An arginine on a helix, surrounded by leucines and alanines, marked the site on this target, a bacterial Fe2OG dioxygenase domain-containing protein. Beside the helix lay largely hydrophobic strands bearing another arginine. The binder was a nanobody, numbered here sequentially rather than by an antibody scheme.

Target sequence: MASALSACGRGRSLAERLAEAEVFSRPPDQLIVHEYEPGQGISAHVDAPAFGSVIASLSLGSAVEVELRWRELRVQRLIAPGSLLILSGLARSRFTHAIPARKSDPLPEGGRQQRGRRVSLTFRTVTR

Starting nanobody: QVQLQESGGGLVQPGGSLRLSCAASGRTSKIDPMGWFRQAPGKGREFVASINWLLDSTDYTDSVKGRFTISRDNAKNTMYLQMNNLKPEDTATYYCARAEDPSARFTESTVDHWGQGTQVTVSS

In silico complex, binder last:
């Protein structure tokens, strides 16, 4: 948090903007940066209960498919570069989320979209 | 229940400037993608500009780069399009546009809410 503020108070950090937009009730206090090359993914998981009820992930660079699963329910979403994925409610607490380890993703209209280099910025709060 | 209201259109000579405003009301979210489209008579609606609310990064169609500037004022829940060095080919109805899905690419097909439009006419 300290490095997100200038000494002069100019400009608002991404964390502050997320709170101003009411994505979080207060500025998130953890930021995780991940870099992905084509073919890389992340296994299905639910983020630890020590983190708050909302997780927001800003995607940069390339589109990628995220897969959410809970029991027999399966949801797939193509996440655009420059976009924000918000996990709350059941999507945060029950559904696992994953990025399949592959180099391309199916498009809803048919065909496939090749992956490029992607960076995600994941914001969370730490509960006590 | 989102309502978008454009203003600031009008008649201007080539080389002139106009500033369009889009005031949003109703149930709106600051994270919703927003931007401008335009439609000339007899043509399809085309993308003009968009602004990413979180990054403040902007995107423009090639024909307006360097002449148009999109911006927003979160306190007033208003988006602007400053149009400089206007040309006859900029003549069109300009539409404010808002999408509800912040994870999707901002395109005409992903826009959920349109304003009524404001006319811009560039003529000598």
């Amino acid at each position: 948090m300290a490095s997100a503020l200038s000494a002069c108070g100019r400009g608002r950090s991404l964390a502050e903007r997320l709170a101003e937009a009411e994505v979080f009730s207060r500025p998130p206090d953890q930021l995780i940066v991940h870099e992905y090359e084509p073919g890389q993914g992340i296994s299905a998981h639910v983020d630890a209960p020590a983190f708050g009820s909302v997780i927001a992930s800003l995607s940069l660079g390339s589109a990628v498919e995220v897969e959410l699963r809970w029991r027999e329910l399966r949801v797939q979403r193509l996440i655009a570069p420059g976009s924000l994925l918000i996990l709350s409610g059941l999507a945060r607490s029950r559904f696992t989320h994953a990025i399949p380890a592959r180099k391309s993703d199916p498009l809803p209209e048919g065909g496939r979209q090749q992956r490029g280099r992607r960076v995600s910025l994941t914001f969370r709060t730490v509960t006590r | 229940q989102v309502q978008l209201q454009e203003s600031g259109g009008g008649l201007v000579q080539p080389g002139g400037s106009l500033r369009l405003s889009c005031a949003a009301s109703g149930r709106t979210s600051k994270i919703d993608p927003m931007g401008w489209f335009r439609q000339a008579p007899g043509k399809g609606r085309e993308f003009v500009a968009s602004i990413n609310w979180l990054l403040d990064s902007t995107d423009y169609t090639d024909s307006v780069k360097g002449r148009f500037t999109i911006s927003r004022d979160n306190a007033k829940n208003t988006m602007y399009l400053q149009m400089n060095n206007l040309k006859p080919e900029d003549t069109a109805t300009y539409y404010c546009a808002r999408a509800e899905d912040p994870s999707a690419r901002f395109t005409e097909s992903t826009v959920d809410h349109w304003g009524q439009g404001t006319q811009v006419t560039v003529s000598s």

Initially, the nanobody's CDR1 and CDR2 loops met the helix around the target's Arg17, while CDR3 ran along the target from Arg77 to Leu84. Each mutant was built from the best design so far, the incumbent, and compared with it. All structures and binding outcomes came from evaluating computer-generated interfaces, and none was measured.

## Mutant 1: W53K/L55S

In CDR2, Trp53 rested on the target's Leu18 and Ala21, and Leu55 on its Leu58. By the model's reckoning, W53K/L55S was a far weaker binder than the incumbent. No reliable pose emerged. Polar side chains probably covered this hydrophobic surface poorly, although the blame could not be divided between them.

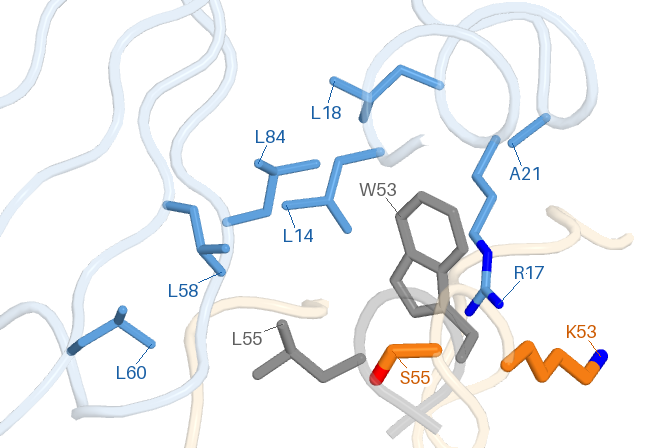
W53K/L55S laid onto the earlier pose, with old side chains gray, new ones orange, and target residues, including Leu18, Ala21 and Leu58, blue. In every panel, a dashed line is a polar contact in that particular model; the description keeps to bonds found in a majority of the models.

## Mutant 2: L54Y/A104W

Leu54 of CDR2 nestled among the target's Leu14, Arg17, Leu18 and Leu58, while Ala104 of CDR3 only grazed its Ala80 and Ser83. L54Y/A104W left the nanobody a much weaker predicted binder. The model could not place it with confidence, perhaps because one or both aromatic rings needed more room than was available.

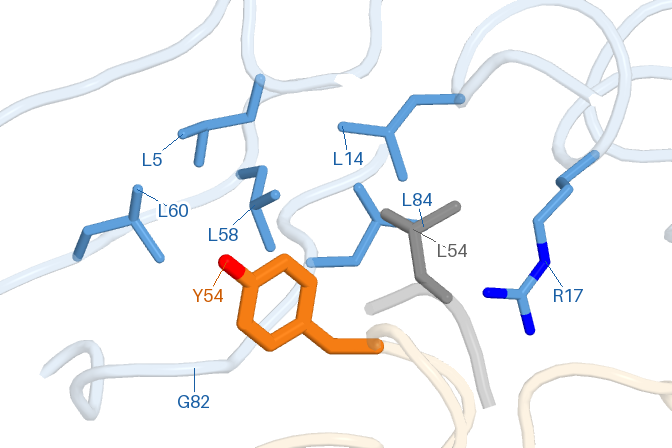
L54Y with the target's Leu14, Arg17, Leu58 and Leu84.

## Mutant 3: L55V

Valine replaced the CDR2 leucine that touched the target's Leu58. The L55V mutant was predicted to bind less avidly than the incumbent, and its pose was uncertain. Valine is hydrophobic too, but shorter and branched nearer the backbone, so the position seemed to require leucine's reach.

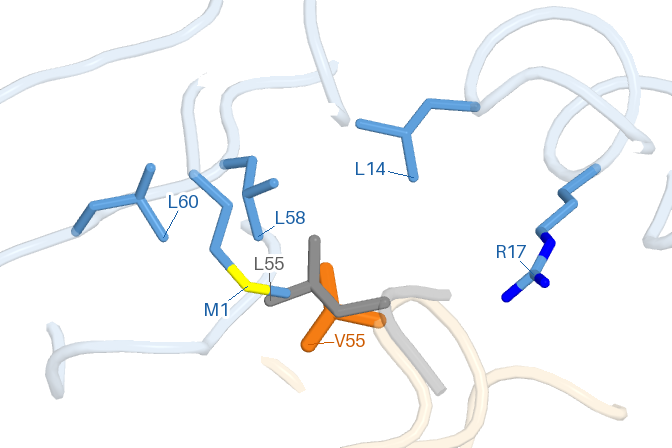
L55V with the target's Leu58 and Leu60.

## Mutant 4: W53Q/S103A

Trp53 covered part of the target's helix, while Ser103 of CDR3 hydrogen-bonded to the target's Arg77 and, through its backbone, to Ala80 and Ser83. With W53Q/S103A, the complex was expected to be far less stable. No dependable structure resulted. Losing either the broad indole ring or the serine hydroxyl could have been responsible.

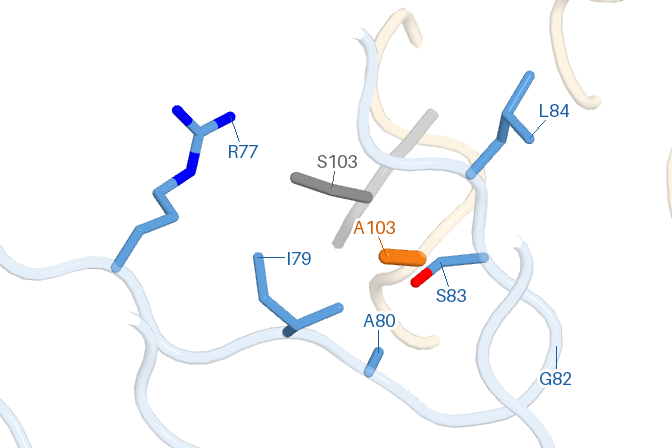
S103A laid onto the earlier pose, with the target's Arg77, Ala80 and Ser83.

## Mutant 5: S57T

Ser57 of CDR2 had no lasting contact with the target. By the model's estimate, S57T was about as good a binder as the incumbent. Thr57 also stayed clear of the target, so its extra methyl group apparently mattered little. The mutation was not kept.

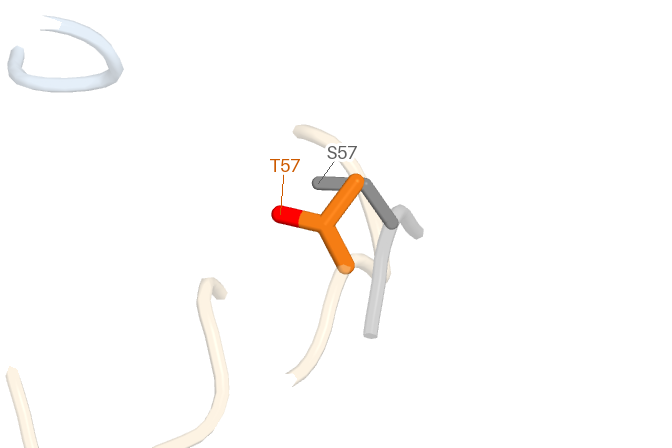
S57T, with no target residue near enough to be drawn.

## Mutant 6: N52F/D56I

In CDR2, Asn52 hydrogen-bonded to the backbone of the target's Gly82, and Asp56 formed a salt bridge with its Arg17. N52F/D56I made the nanobody a far weaker binder in the prediction, with no convincing pose. Neither hydrophobic replacement could form its predecessor's polar bond, and either loss might explain the result.

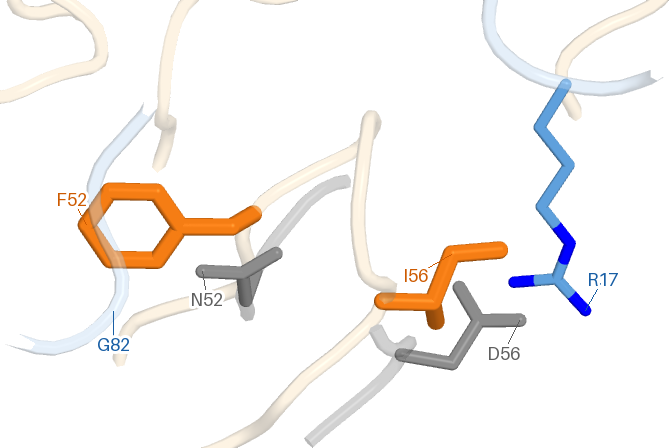
N52F/D56I laid onto the earlier pose, with the target's Arg17 and Gly82.

## Mutant 7: A104G

This mutation removed the CDR3 methyl group of Ala104, which brushed the target's Ala80 and Ser83. The A104G mutant was predicted to bind much less avidly than the incumbent and found no settled position. Such faint contacts hardly explained the drop. Glycine may instead have loosened the loop that presented Ser103.

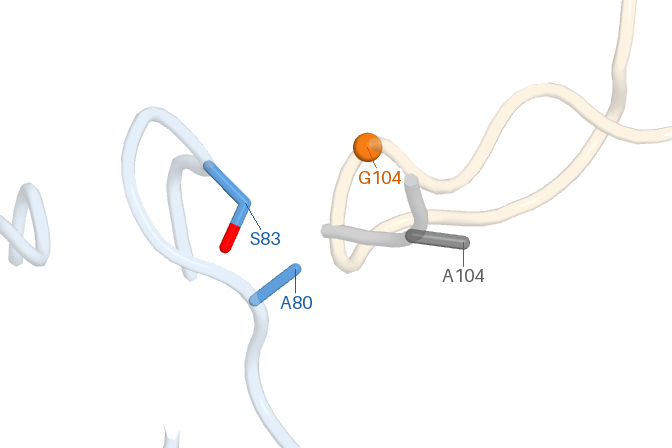
A104G with the target's Ala80 and Ser83.

## Mutant 8: S103D

Aspartate replaced the CDR3 serine that hydrogen-bonded to the target's Arg77, Ala80 and Ser83. Once the nanobody acquired S103D, the modelled complex was far less stable, and its geometry was unreliable. The binder's Asp101 already paired with Arg77, and another carboxylate may have been costly to bury so close to the target's backbone.

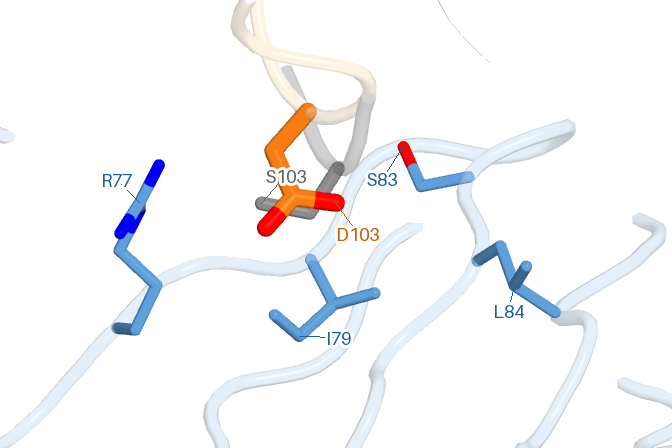
S103D with the target's Arg77, Ile79 and Ser83.

## Mutant 9: K30H

Lys30 of CDR1 lay against the target's Ala21. The model rated K30H a much weaker binder than the incumbent and gave it no trustworthy pose. Histidine is shorter and mostly uncharged, so it may have suited this helix, with its acidic Glu20, less well than lysine.

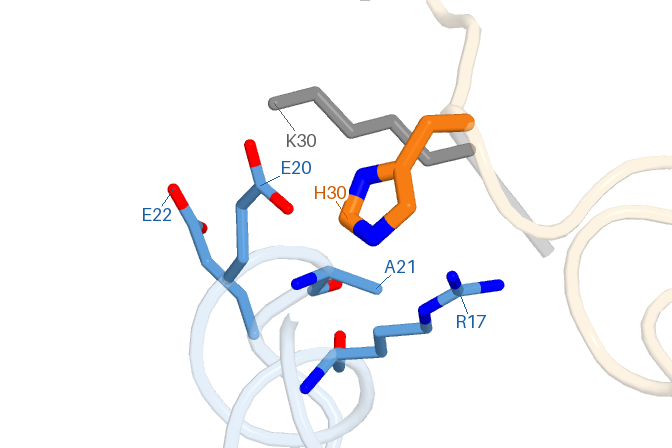
K30H laid onto the earlier pose, with the target's Glu20, Ala21 and Glu22.

## Mutant 10: P102T

Pro102 of CDR3 shared a backbone-to-backbone hydrogen bond with the target's Leu84. P102T left the nanobody a far stronger predicted binder, and this mutant became the incumbent. Thr102 kept that bond, packed against Leu84 and hydrogen-bonded to its backbone through the side chain. The binder's Trp53 also gained a backbone hydrogen bond to the target's Arg17. Threonine probably suited this strand because it offered both a hydroxyl for the exposed backbone and a methyl for packing.

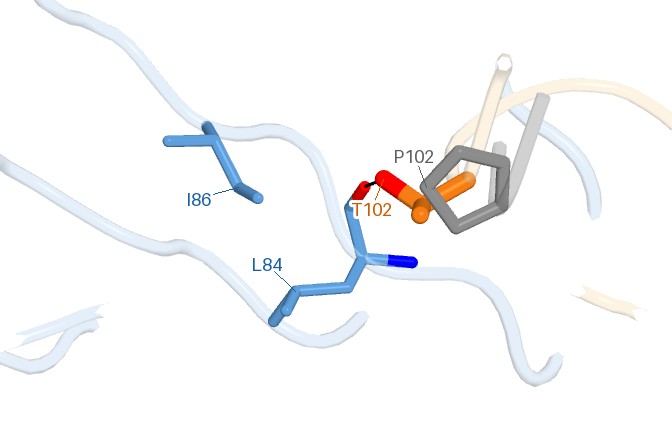
P102T with the target's Leu84 and Ile86.

## Mutant 11: I31W/R105F

Ile31 of CDR1 leaned on the target's Val23, whereas Arg105 of CDR3 scarcely reached its Ala80. The I31W/R105F mutant was expected to bind far less avidly than the incumbent. It could not be docked reliably. Tryptophan may have crowded the surface around Val23, but the two mutations were not separated.

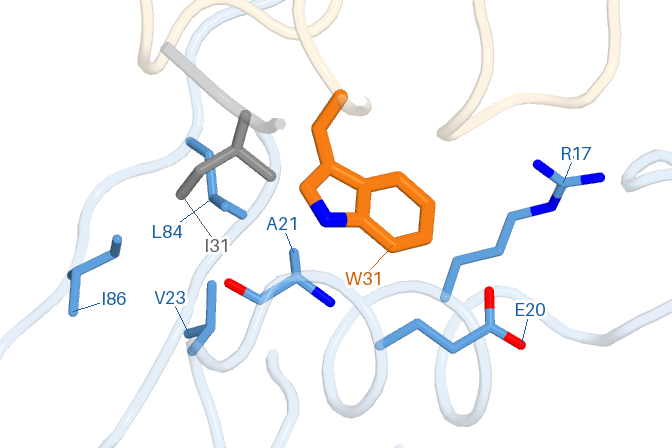
I31W with the target's Ala21, Val23 and Leu84.

## Mutant 12: L54E/D56W

In the incumbent's CDR2, Leu54 touched the target's Leu14, Arg17, Leu18, Leu58 and Leu84, and Asp56 paired with Arg17. With L54E/D56W, the computed complex was much less stable and had no well-defined arrangement. A charge among leucines and the loss of the Asp56 salt bridge were both plausible causes.

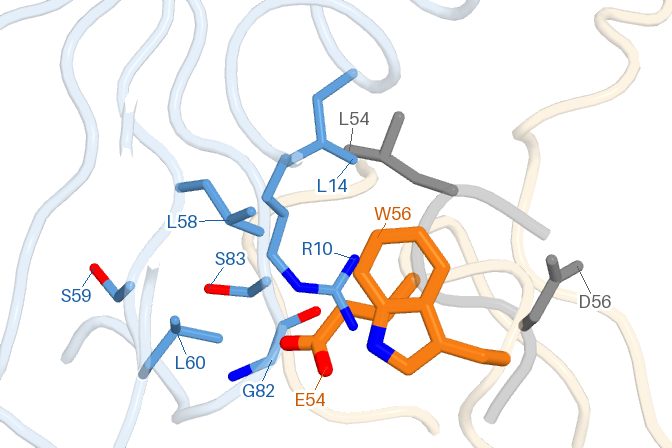
L54E/D56W laid onto the earlier pose, with the target's Leu14, Leu58 and Leu60.

## Mutant 13: S57T/R105Y

Ser57 of CDR2 made no steady contact, and Arg105 of CDR3 only skimmed the target's Ala80. By the model's reckoning, S57T/R105Y was a stronger binder than the incumbent, which it replaced. Tyr105 spread across the target's Ala63, Leu78, Ala80 and Pro81 and hydrogen-bonded to its Gln113, while Thr57 remained out of contact. Since S57T alone had been neutral earlier, the gain probably came from tyrosine, whose ring and hydroxyl fitted a nonpolar patch with a polar rim.

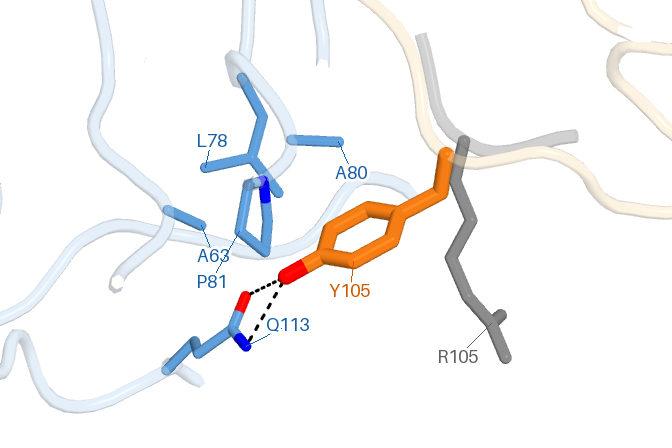
R105Y with the target's Ala63, Leu78, Ala80, Pro81 and Gln113.

## Mutant 14: D101N/T102L

In CDR3, Asp101 formed a salt bridge with the target's Arg77, and Thr102 hydrogen-bonded to the backbone of its Leu84. D101N/T102L left the nanobody a far weaker predicted binder, without a credible pose. Asparagine lacked the charge and leucine the hydroxyl, so either could have undermined the loop's hold on the strands.

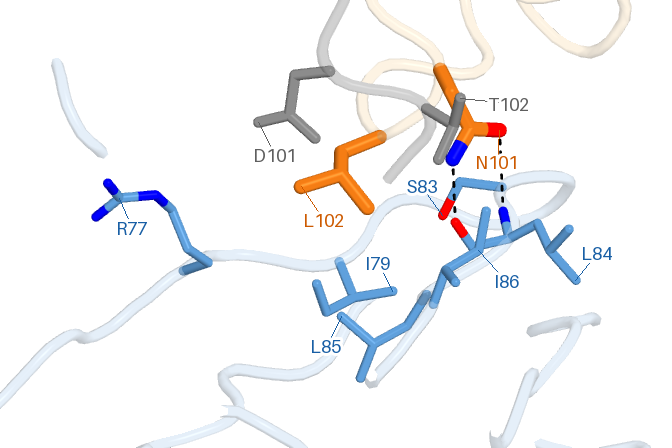
D101N/T102L with the target's Arg77 and Leu84.

## Mutant 15: L54Y

Tyrosine alone now replaced Leu54 of CDR2, which packed against the target's Leu14, Arg17, Leu18 and Leu84. The L54Y mutant was predicted to bind much less avidly than the incumbent. Tyr54 retained the backbone hydrogen bond to Arg17, touched Leu14, Leu58 and Leu84, and hydrogen-bonded to the backbone of the target's Gly82 and Leu84. However, it no longer packed on Arg17 or Leu18, and the binder's Leu55 lost contact with the target's Leu60. The new hydrogen bonds apparently could not compensate for a poorer hydrophobic fit.

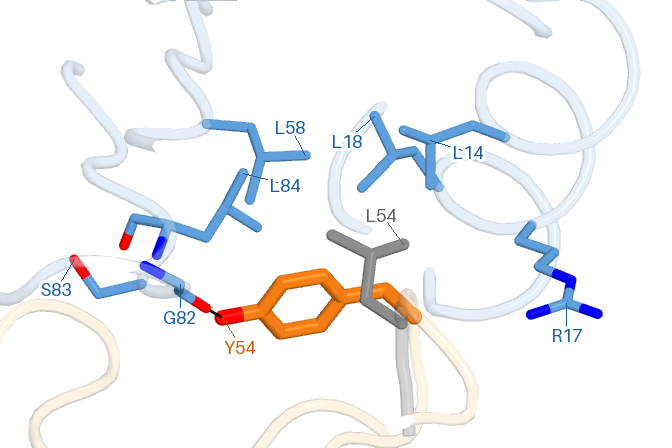
L54Y with the target's Leu14, Arg17, Leu18, Gly82 and Leu84.

## Mutant 16: T57N

Thr57 of CDR2 made no persistent contact with the target. With T57N, the complex was expected to be less stable than the incumbent's. Asn57 made none either, so direct contacts did not explain the result. The binder's Ser103 gained packing on the target's Ile79, but Trp53 lost the target's Glu20 and Leu55 its Leu60, suggesting a shift in CDR2.

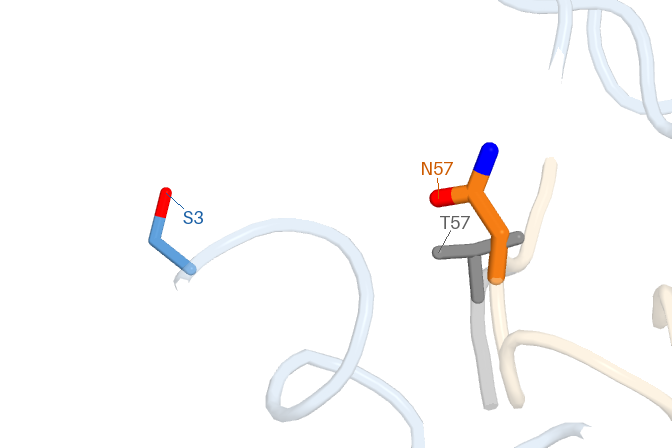
T57N with the target's Ser3.

## The resulting design

The best design was mutant 13, carrying S57T/P102T/R105Y. It was predicted to bind far more strongly than the starting nanobody, and its interface was modelled with confidence.

Final nanobody: QVQLQESGGGLVQPGGSLRLSCAASGRTSKIDPMGWFRQAPGKGREFVASINWLLDTTDYTDSVKGRFTISRDNAKNTMYLQMNNLKPEDTATYYCARAEDTSAYFTESTVDHWGQGTQVTVSS

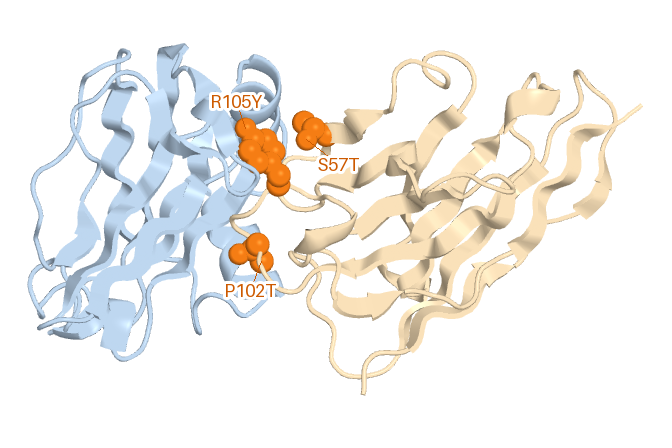
The whole final complex, with the target pale blue, the binder pale orange and the side chains that differ from the start as orange spheres.

## What the target favored

Along the target's helix and neighboring leucines, the predictions favored a hydrophobic CDR2, with tryptophan at binder position 53 and leucines at 54 and 55. Ile31 covered the target's Val23. Polar partners bordered this core: the binder's Asp56 paired with Arg17, its Asn52 bonded to the backbone of Gly82, and its Lys30 finally formed a salt bridge with Glu20. The case for positions 31, 52, 53, 56 and 101 rested only on contacts and double mutants.

In CDR3, the predictions favored aspartate at 101 opposite the target's Arg77, small hydroxyl-bearing residues at 102 and 103 along its backbone, and alanine at 104. The gains were associated with threonine at 102, which bonded to the target's Leu84, and tyrosine at 105, which covered the patch around its Pro81.

The predictions argued against tyrosine at binder position 54, a shorter side chain at 55, aspartate at 103, glycine at 104 and histidine at 30. Even position 57, which had no steady contact with the target, favored serine or threonine over asparagine.